Minibinder design against 4-oxalocrotonate tautomerase

Target, 4-oxalocrotonate tautomerase from Pseudomonadota: MPLTITFTEGTLPEGSEKKAVTEMTNTMLKWHGLTGNQVMTSNITAMIQSLPKSQTYSGGEEVSAIWVEWKTPSFAFNNRELQQGYFKEATEIMFEMAAGKVPRNNIYINVVHAVDGAWNFEGEAMSNEEIGNAISNA

Starting binder, 71 residues: SSADARAFARFLRRNGFASPEAFLARLAKQFSRIETPVMVEAAISFLFPSATEEEKRGVLAFWREFKRRNQ

In silico complex, binder last:
């Protein structure tokens, strides 16, 4: 389940990329009650990238900001309280790592859901139920 | 409630668990680490995507009893 973190150059300290990915991954697992599930942990994938200041914008103007995006099956992030709790905690994680270089208003977080069956798991197209079975048996 | 207990029993049957003990044997580590009801609902939605809202309430009631006993 891909996690993508994109940040304006200089907003996250050098060497903090692993910590950012690790904390976002652990917080996602916690909020889903899956901390310690080995199948799920190995299937959280991540990419983190820095963009030049000339390539990051808000309202058509250059901005220093952080973007966090999850892509998941539709059974993840499917509860309002879960979304509110994770997005608040994830915002604080990024805000603290930015150490005053990015205000909370410039930390953008979203989730994109795949429709049932539109997910590749262990080289196979799987339904939501098939994925759940694979994870619950870990 | 008795409605929650019946929903949990139905959940166990539909998912092939012979008993609450069999369910715990498979999921005890997950259950012991969960701090809030919202995380229980998220875990059940994730692990058992076909669970009905009534079944989720039944599992949640069982988890509350489990946490109460283990405090």
């Amino acid at each position: 389940m891909p996690l993508t973190i994109t940040f304006t150059e200089g907003t996250l300290p050098e060497g903090s990329e692993k910590k950012a990915v690790t904390e976002m991954t652990n917080t996602m697992l916690k909020w889903h009650g899956l901390t310690g599930n080995q199948v799920m942990t190995s299937n959280i994938t991540a990419m983190i990238q820095s963009l030049p200041k000339s390539q990051t914008y808000s309202g058509g103007e250059e901005v220093s900001a952080i973007w966090v995006e999850w892509k998941t099956p539709s059974f993840a992030f499917n509860n309002r309280e879960l979304q509110q709790g994770y997005f608040k905690e994830a915002t604080e994680i990024m805000f603290e790592m930015a150490a005053g270089k990015v205000p909370r208003n410039n930390i953008y977080i979203n989730v994109v859901h795949a429709v049932d069956g539109a997910w590749n798991f262990e080289g196979e197209a799987m339904s939501n139920e098939e994925i759940g079975n694979a994870i619950s048996n870990a | 409630s008795s409605a929650d207990a019946r929903a949990f029993a139905r959940f166990l049957r539909r998912n092939g668990f012979a008993s609450p003990e069999a369910f715990l044997a498979r999921l005890a580590k997950q259950f012991s680490r969960i701090e809030t009801p919202v995380m229980v609902e998220a875990a059940i939605s994730f692990l058992f995507p076909s669970a009905t809202e009534e079944e989720k309430r039944g599992v949640l009631a069982f988890w509350r009893e489990f946490k109460r006993r283990n405090q």

The site combined helical and loop surfaces of the target. The binder's third helix lay across it, with Val38 against target Trp31, Glu81 and Leu82, and Phe46 in a largely hydrophobic pocket formed by target Met1, His32, Leu34, Met40, Phe75, Ala76 and Ile135. The binder's second helix reached the target's C-terminal tail at Asn137.

All structures and binding outcomes here were computed, and none was measured. Each candidate was made from the baseline, the best design up to that point, and compared with it. Changes always refer to binder residues.

1. Ala42→Gly + Leu47→Met had a positive predicted effect and became the baseline. Both lay in the third helix. Losing its methyl group left position 42 only grazing target Trp31, His32 and Leu82, while Met47 kept leucine's contacts with target Leu34, Ile135 and Ser136. Elsewhere, binder Gln30 gained a hydrogen bond to the target's Gly33 backbone, and Phe46 reached target Met28. The helix may have settled differently, but neither change was tested alone.

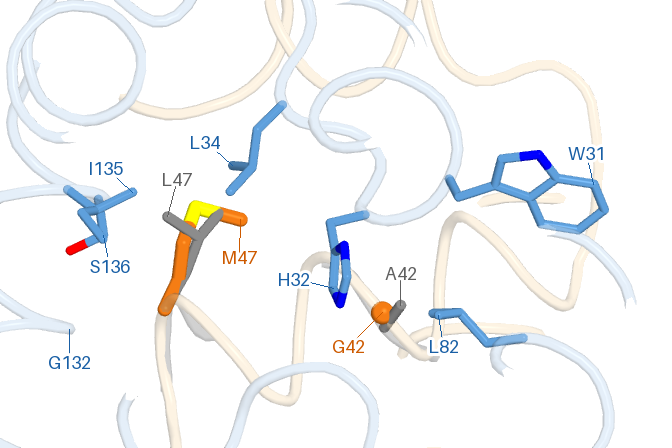
Leu47→Met and Ala42→Gly near target Trp31, His32, Leu34, Leu82, Ile135 and Ser136, with old side chains gray, new ones orange and target residues blue. Dashes in these pictures mark polar contacts in a single prediction; the description keeps to bonds found in a majority of the models.

2. For Gln30→His + Phe31→Ala + Met39→Gln + Glu41→Asp, the predicted effect was positive, and all four were carried forward. At the end of the second helix, Gln30 had bonded to the backbone of target Gly33 and Thr35. His30 instead bonded to the target's Ile135 and Ser136 backbone, and through its own backbone to target Asn37. Gln39 replaced methionine's nonpolar contacts with a hydrogen bond to the target's Lys30 backbone. Asp41 kept the bond to target Asn79 and added close contact, while Ala31 replaced a ring that had no lasting contact. Pairing polar side chains with exposed backbone plausibly helped.

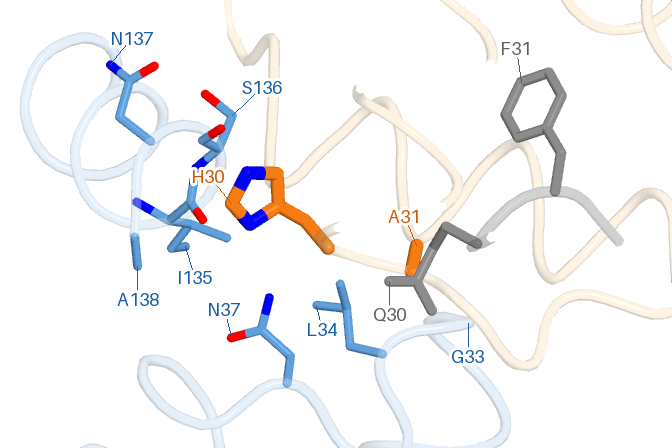
Gln30→His and Phe31→Ala near target Gly33, Leu34, Asn37 and Ile135 to Ala138, with the old binder laid onto the new pose.

3. Gly42→Ser + Phe46→Tyr was strongly negative in the prediction. The complex could not be modelled reliably, so the new contacts were unknown. Each change added a hydroxyl group, one beside target His32 and Leu82 and the other in the hydrophobic pocket. Crowding or burial of an unpaired polar group could have been responsible.

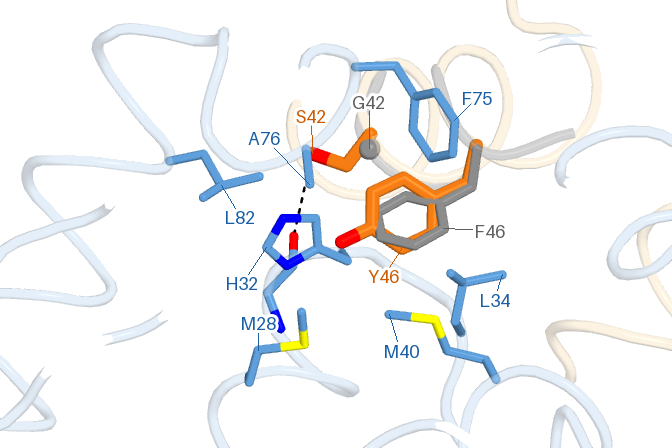
Phe46→Tyr and Gly42→Ser among target Met28, Trp31, His32, Leu34, Met40, Phe75, Ala76 and Leu82.

4. Ala31→Leu + Arg33→Lys + Gln39→Ser + Lys56→Leu also had a large negative predicted effect. Ser39 still bonded to the target backbone, at Lys30 and Trp31, but lost glutamine's contact with target Gly33. In the loop, Lys33 only brushed target Thr35, where arginine had rested. Neither new leucine held a contact. The unchanged His30 lost its bonds to target Asn37, Ile135 and Ser136, suggesting that the damage spread beyond the changed positions.

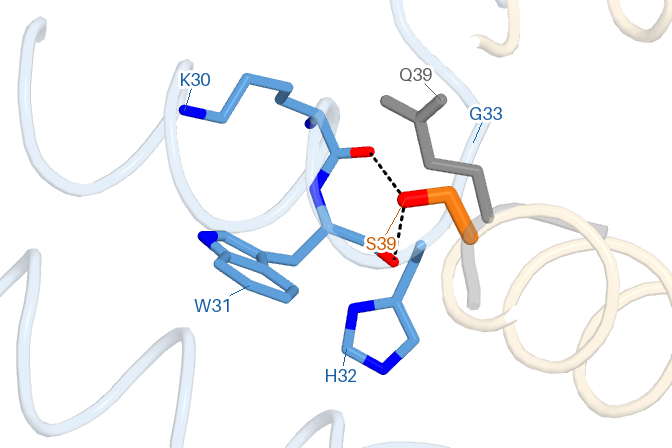
Gln39→Ser beside target Lys30, Trp31, His32 and Gly33.

5. With His30→Glu + Val38→Ile + Gln39→Ile + Phe46→Leu, the predicted effect was strongly negative, and no dependable placement emerged. Glutamate could not donate hydrogen bonds as histidine could, and Ile39 had no polar side chain for the target's Lys30 backbone. Position 38 grew against target Trp31 while the pocket residue shrank. Any of these might have contributed.

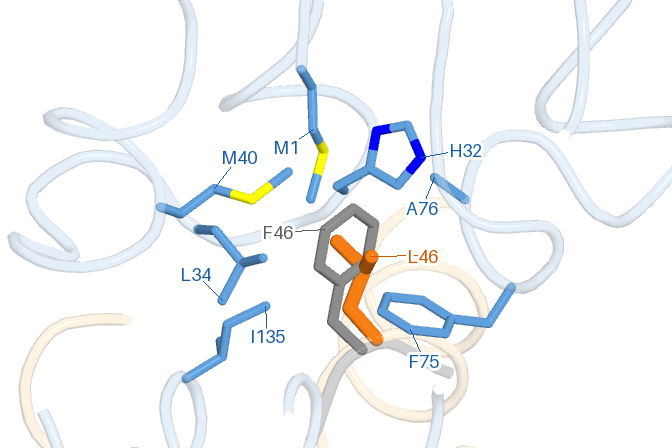
Phe46→Leu among target Met1, His32, Leu34, Met40, Phe75, Ala76 and Ile135.

6. Arg33→Gln + Gly42→Asp + Ala43→Lys + Pro49→Met gave a large negative predicted effect, with the binder's position left uncertain. Ala43 had been close enough to target His32 for a backbone-to-backbone hydrogen bond, so charged, larger residues at 42 and 43 may have prevented that approach. The candidate also replaced the arginine against target Thr35 and the rigid proline against target Phe75, Asn128 and Gly132.

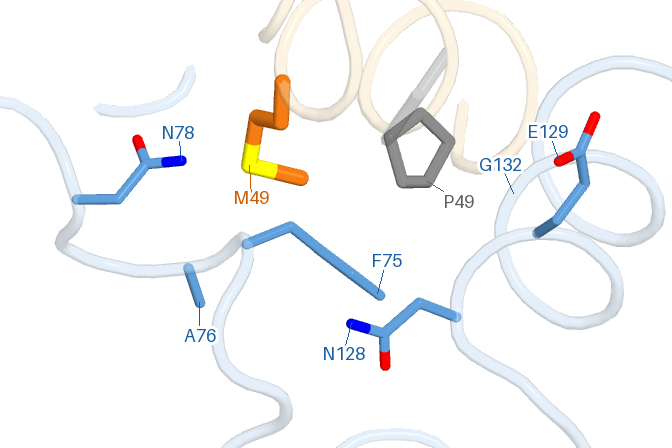
Pro49→Met near target Phe75, Ala76, Asn78, Asn128, Glu129 and Gly132, with the variant laid onto the earlier design's pose.

7. The predicted effect of Val38→Met + Gly42→Asn was strongly negative. Met38 kept valine's contacts with target Trp31 and Glu81 but lost Leu82. Asn42 lay against target His32 and Leu82 and bonded to the target's Trp31 backbone and Asn79, while binder Asp41 lost its hold on Asn79. The new bonds may have come at the expense of a better existing arrangement.

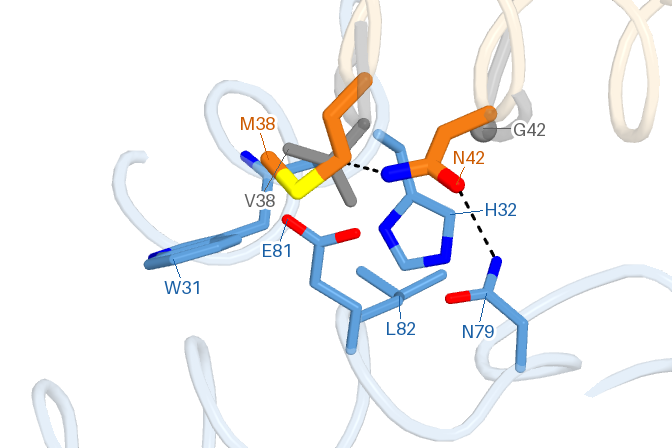
Val38→Met and Gly42→Asn beside target Trp31, His32, Asn79, Glu81 and Leu82.

8. Ala31→Arg + Phe46→Leu came out negative in the prediction. Arg31 merely skimmed target Thr35 and Gly36, much as alanine had skimmed Gly33 and Leu34. Leu46 kept most of the pocket contacts but no longer reached target Met1. The smaller side chain probably filled the pocket less well, although a cost from the arginine could not be excluded.

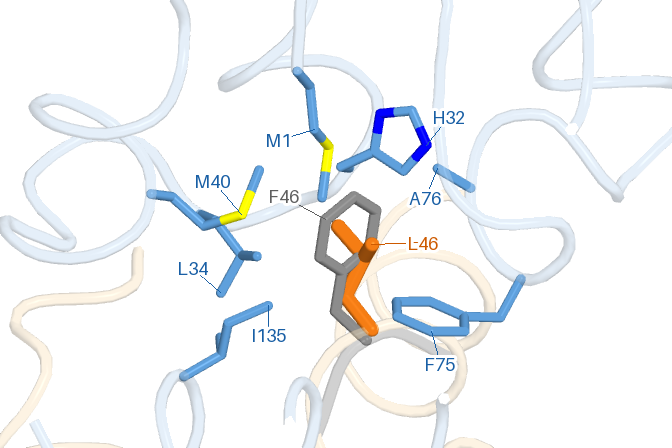
Phe46→Leu in the pocket of target Met1, His32, Leu34, Met40, Phe75, Ala76 and Ile135.

9. For Ala31→His + Phe46→Tyr, the predicted effect was large and negative. Tyr46 retained phenylalanine's contacts and added target Ile135, but its hydroxyl showed no hydrogen bond. His31 bonded to the target's Gly33 backbone and lay against Leu34 and Asn37. Its neighbour His30 lost its bonds to target Asn37 and Ile135, gaining one to Ala138. Either an unpaired hydroxyl or the disturbance of His30 could have outweighed the added contacts.

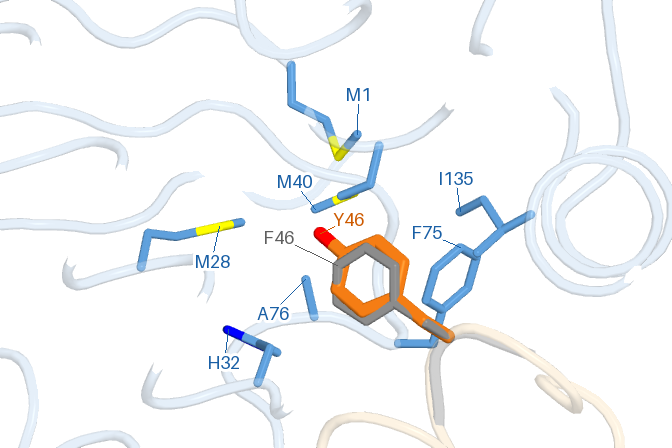
Phe46→Tyr among target Met1, Met28, His32, Met40, Phe75, Ala76 and Ile135.

10. Arg26→Glu + Lys29→His had a negative predicted effect. These second-helix residues had only light contact with the target's tail, at Ser136 to Ala138. Glu26 still grazed Ser136, and His29 held no contact. Such small differences explained little, though losing positive charge near the target's C-terminal carboxylate might have mattered.

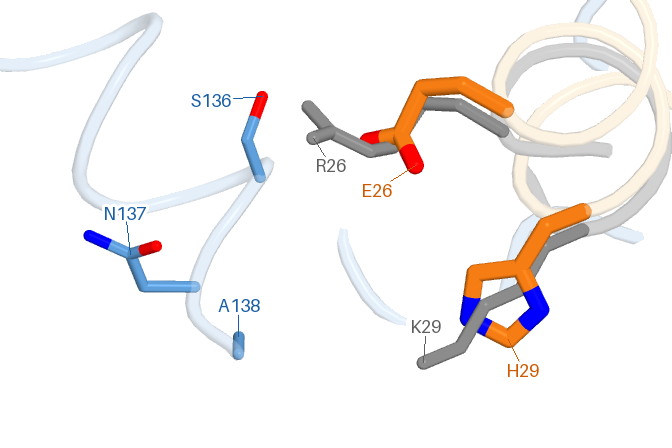
Arg26→Glu and Lys29→His beside target Ser136, Asn137 and Ala138.

11. Arg33→Gly + Val38→Glu + Ala43→Phe + Ser45→Arg was strongly negative in the prediction and yielded no trustworthy complex. Glu38 put an acid where valine had met target Trp31, Leu82 and the acidic Glu81, and Phe43 added a ring at the close approach to target His32. Repulsion and crowding were both plausible. The side chains that had engaged target Thr35 and Asn78 were replaced as well.

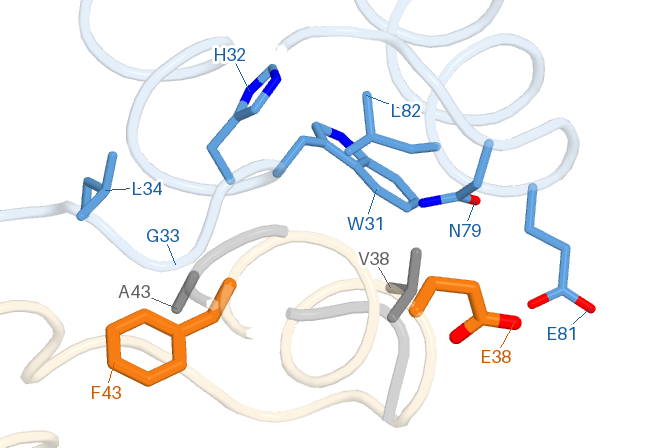
Val38→Glu and Ala43→Phe near target Trp31, His32, Gly33, Leu34, Asn79, Glu81 and Leu82.

12. His30→Asp + Gln39→Arg produced a large negative predicted effect, and the binder could not be placed with confidence. Both original side chains had bonded to target backbone. Aspartate would have been a poor partner for the carbonyls of target Ile135 and Ser136, and arginine brought length and positive charge near target Lys30. Their separate costs were unknown.

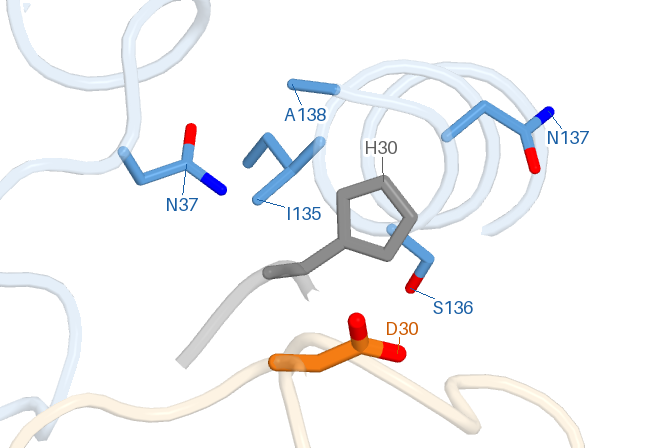
His30→Asp beside target Asn37 and Ile135 to Ala138.

13. The prediction for His30→Leu + Ala43→Trp + Ser45→Phe + Met47→Val was strongly negative, again without a reliable structure. Leu30 and Phe45 lacked the polar groups that had bonded to the target's tail and to its Asn78, respectively. Tryptophan was probably too bulky beside target His32, and valine shortened a side chain that had lightly met target Gly132, Asn133, Ile135 and Ser136.

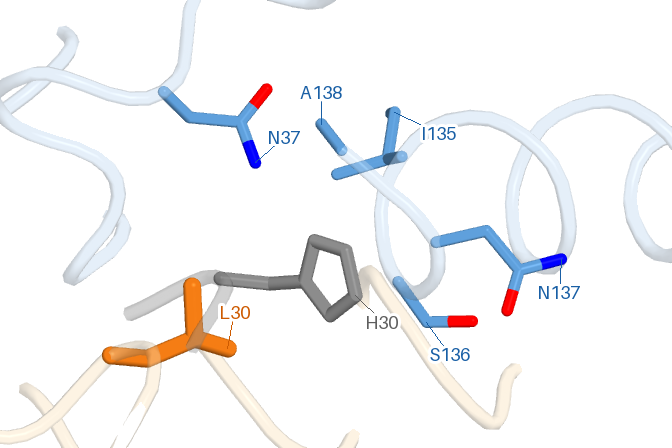
His30→Leu near target Asn37, Ile135, Ser136, Asn137 and Ala138.

14. With His30→Leu + Phe66→Tyr, the predicted effect was negative. Leu30 still rested against target Ser136 but lost histidine's hydrogen bonds and its contact with target Ala138. Position 66, in the fourth helix, had no lasting target contact before or after. This made position 30 the likelier cause, and suggested that nonpolar bulk could not replace its hydrogen bonding.

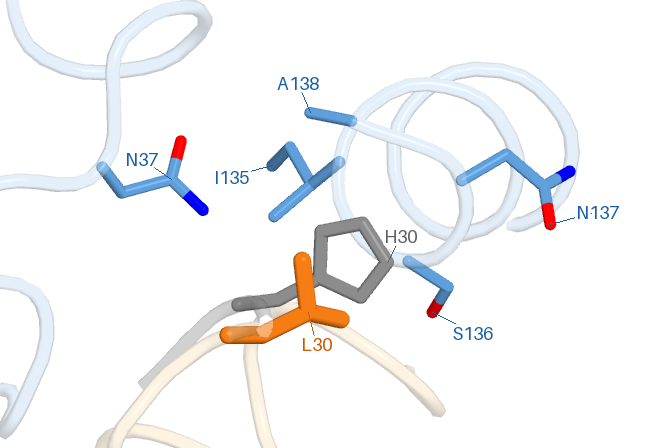
His30→Leu alongside target Asn37 and Ile135 to Ala138.

15. His30→Leu + Ser32→Asp + Ala43→Trp + Ser45→Phe had a strongly negative predicted effect, with no credible binding geometry. Asp32 put a charge in the loop where serine had grazed target Thr35. Since Leu30 had cost less in candidate 14, the bulky pair at 43 and 45, shared with candidate 13, probably added to the loss.

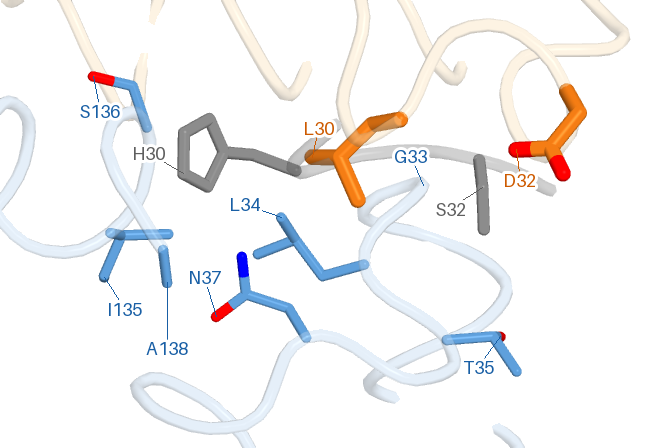
His30→Leu and Ser32→Asp near target Gly33, Leu34, Thr35, Asn37, Ile135, Ser136 and Ala138.

16. For Ser32→Pro + Val40→Leu, the predicted effect was positive, and the candidate became the baseline. Pro32 settled against target Gly36, replacing serine's faint contact with Thr35. Binder Ala43 regained contact with target Gly33, although Ser45 lost its bond to target Asn78. Neither residue at 40 held a target contact. Proline may have stiffened the loop in a useful shape, and leucine may have stabilized the third helix.

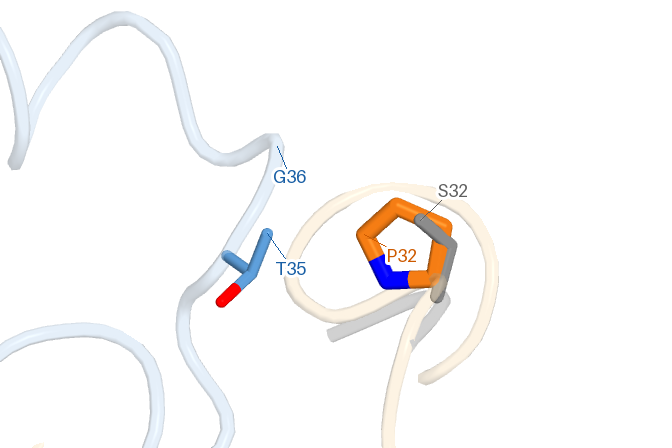
Ser32→Pro beside target Thr35 and Gly36.

17. Lys29→Tyr + Pro49→Tyr was negative in the prediction. Tyr29 lost lysine's slight contact with target Ala138. Tyr49 kept proline's contacts with target Phe75 and Asn128 but exchanged Gly132 for Glu129. The contacts did not clearly explain the outcome, though removing proline may have loosened the loop after the third helix.

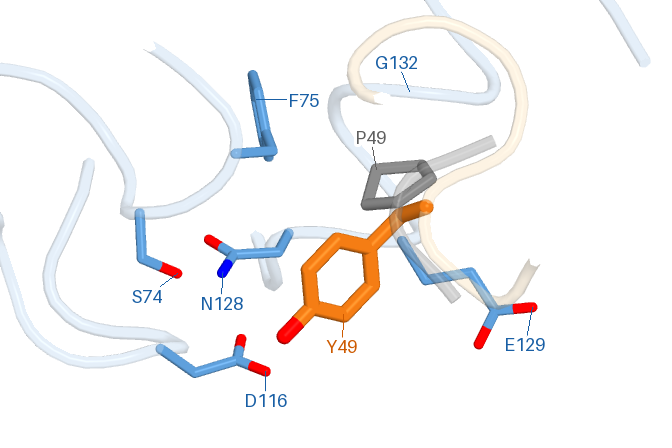
Pro49→Tyr near target Ser74, Phe75, Asp116, Asn128, Glu129 and Gly132.

Candidate 16 was the best design overall, with a confidently modelled interface and a large positive predicted effect relative to the start. It carried Gln30→His + Phe31→Ala + Ser32→Pro + Met39→Gln + Val40→Leu + Glu41→Asp + Ala42→Gly + Leu47→Met.

Final binder: SSADARAFARFLRRNGFASPEAFLARLAKHAPRIETPVQLDGAISFMFPSATEEEKRGVLAFWREFKRRNQ

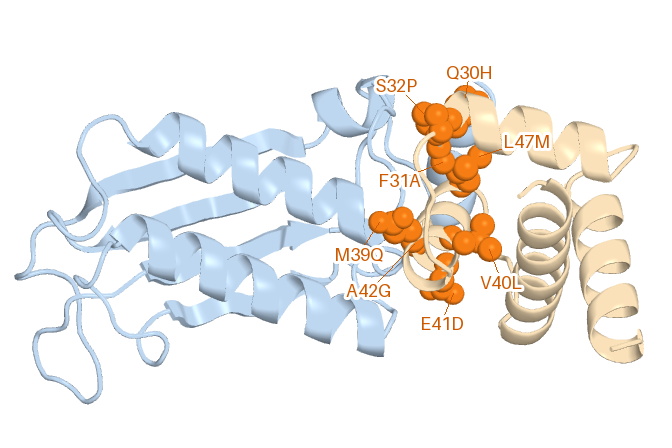
The whole final complex, with the target pale blue, the binder pale orange and the side chains that differ from the start as orange spheres.

Because changes always came in groups, the preferences at single positions remained inferences. The predictions favored a helix with two hydrophobic anchors: Phe46 in the pocket around target Met40 and Phe75, and a compact Val38 against target Trp31 and Leu82. Between them, small Gly42 and Ala43 appeared to allow a close backbone approach to target His32.

Around that core, the predictions favored hydrogen-bonding side chains: His30 and Arg26 toward the target's tail, Gln39 toward its Lys30 backbone, and Asp41 toward its Asn79. Binder Met47 lay against target Ser136, Pro32 and Arg33 against target Gly36 and Thr35, and Pro49 against target Phe75.

The predictions disfavored candidates with leucine or tyrosine at binder position 46, acidic or aliphatic residues at 30, polar side chains at 42, or bulk at 31, 38, 43 and 45. Extra contacts were not enough when existing hydrogen bonds were lost around His30 or Asp41.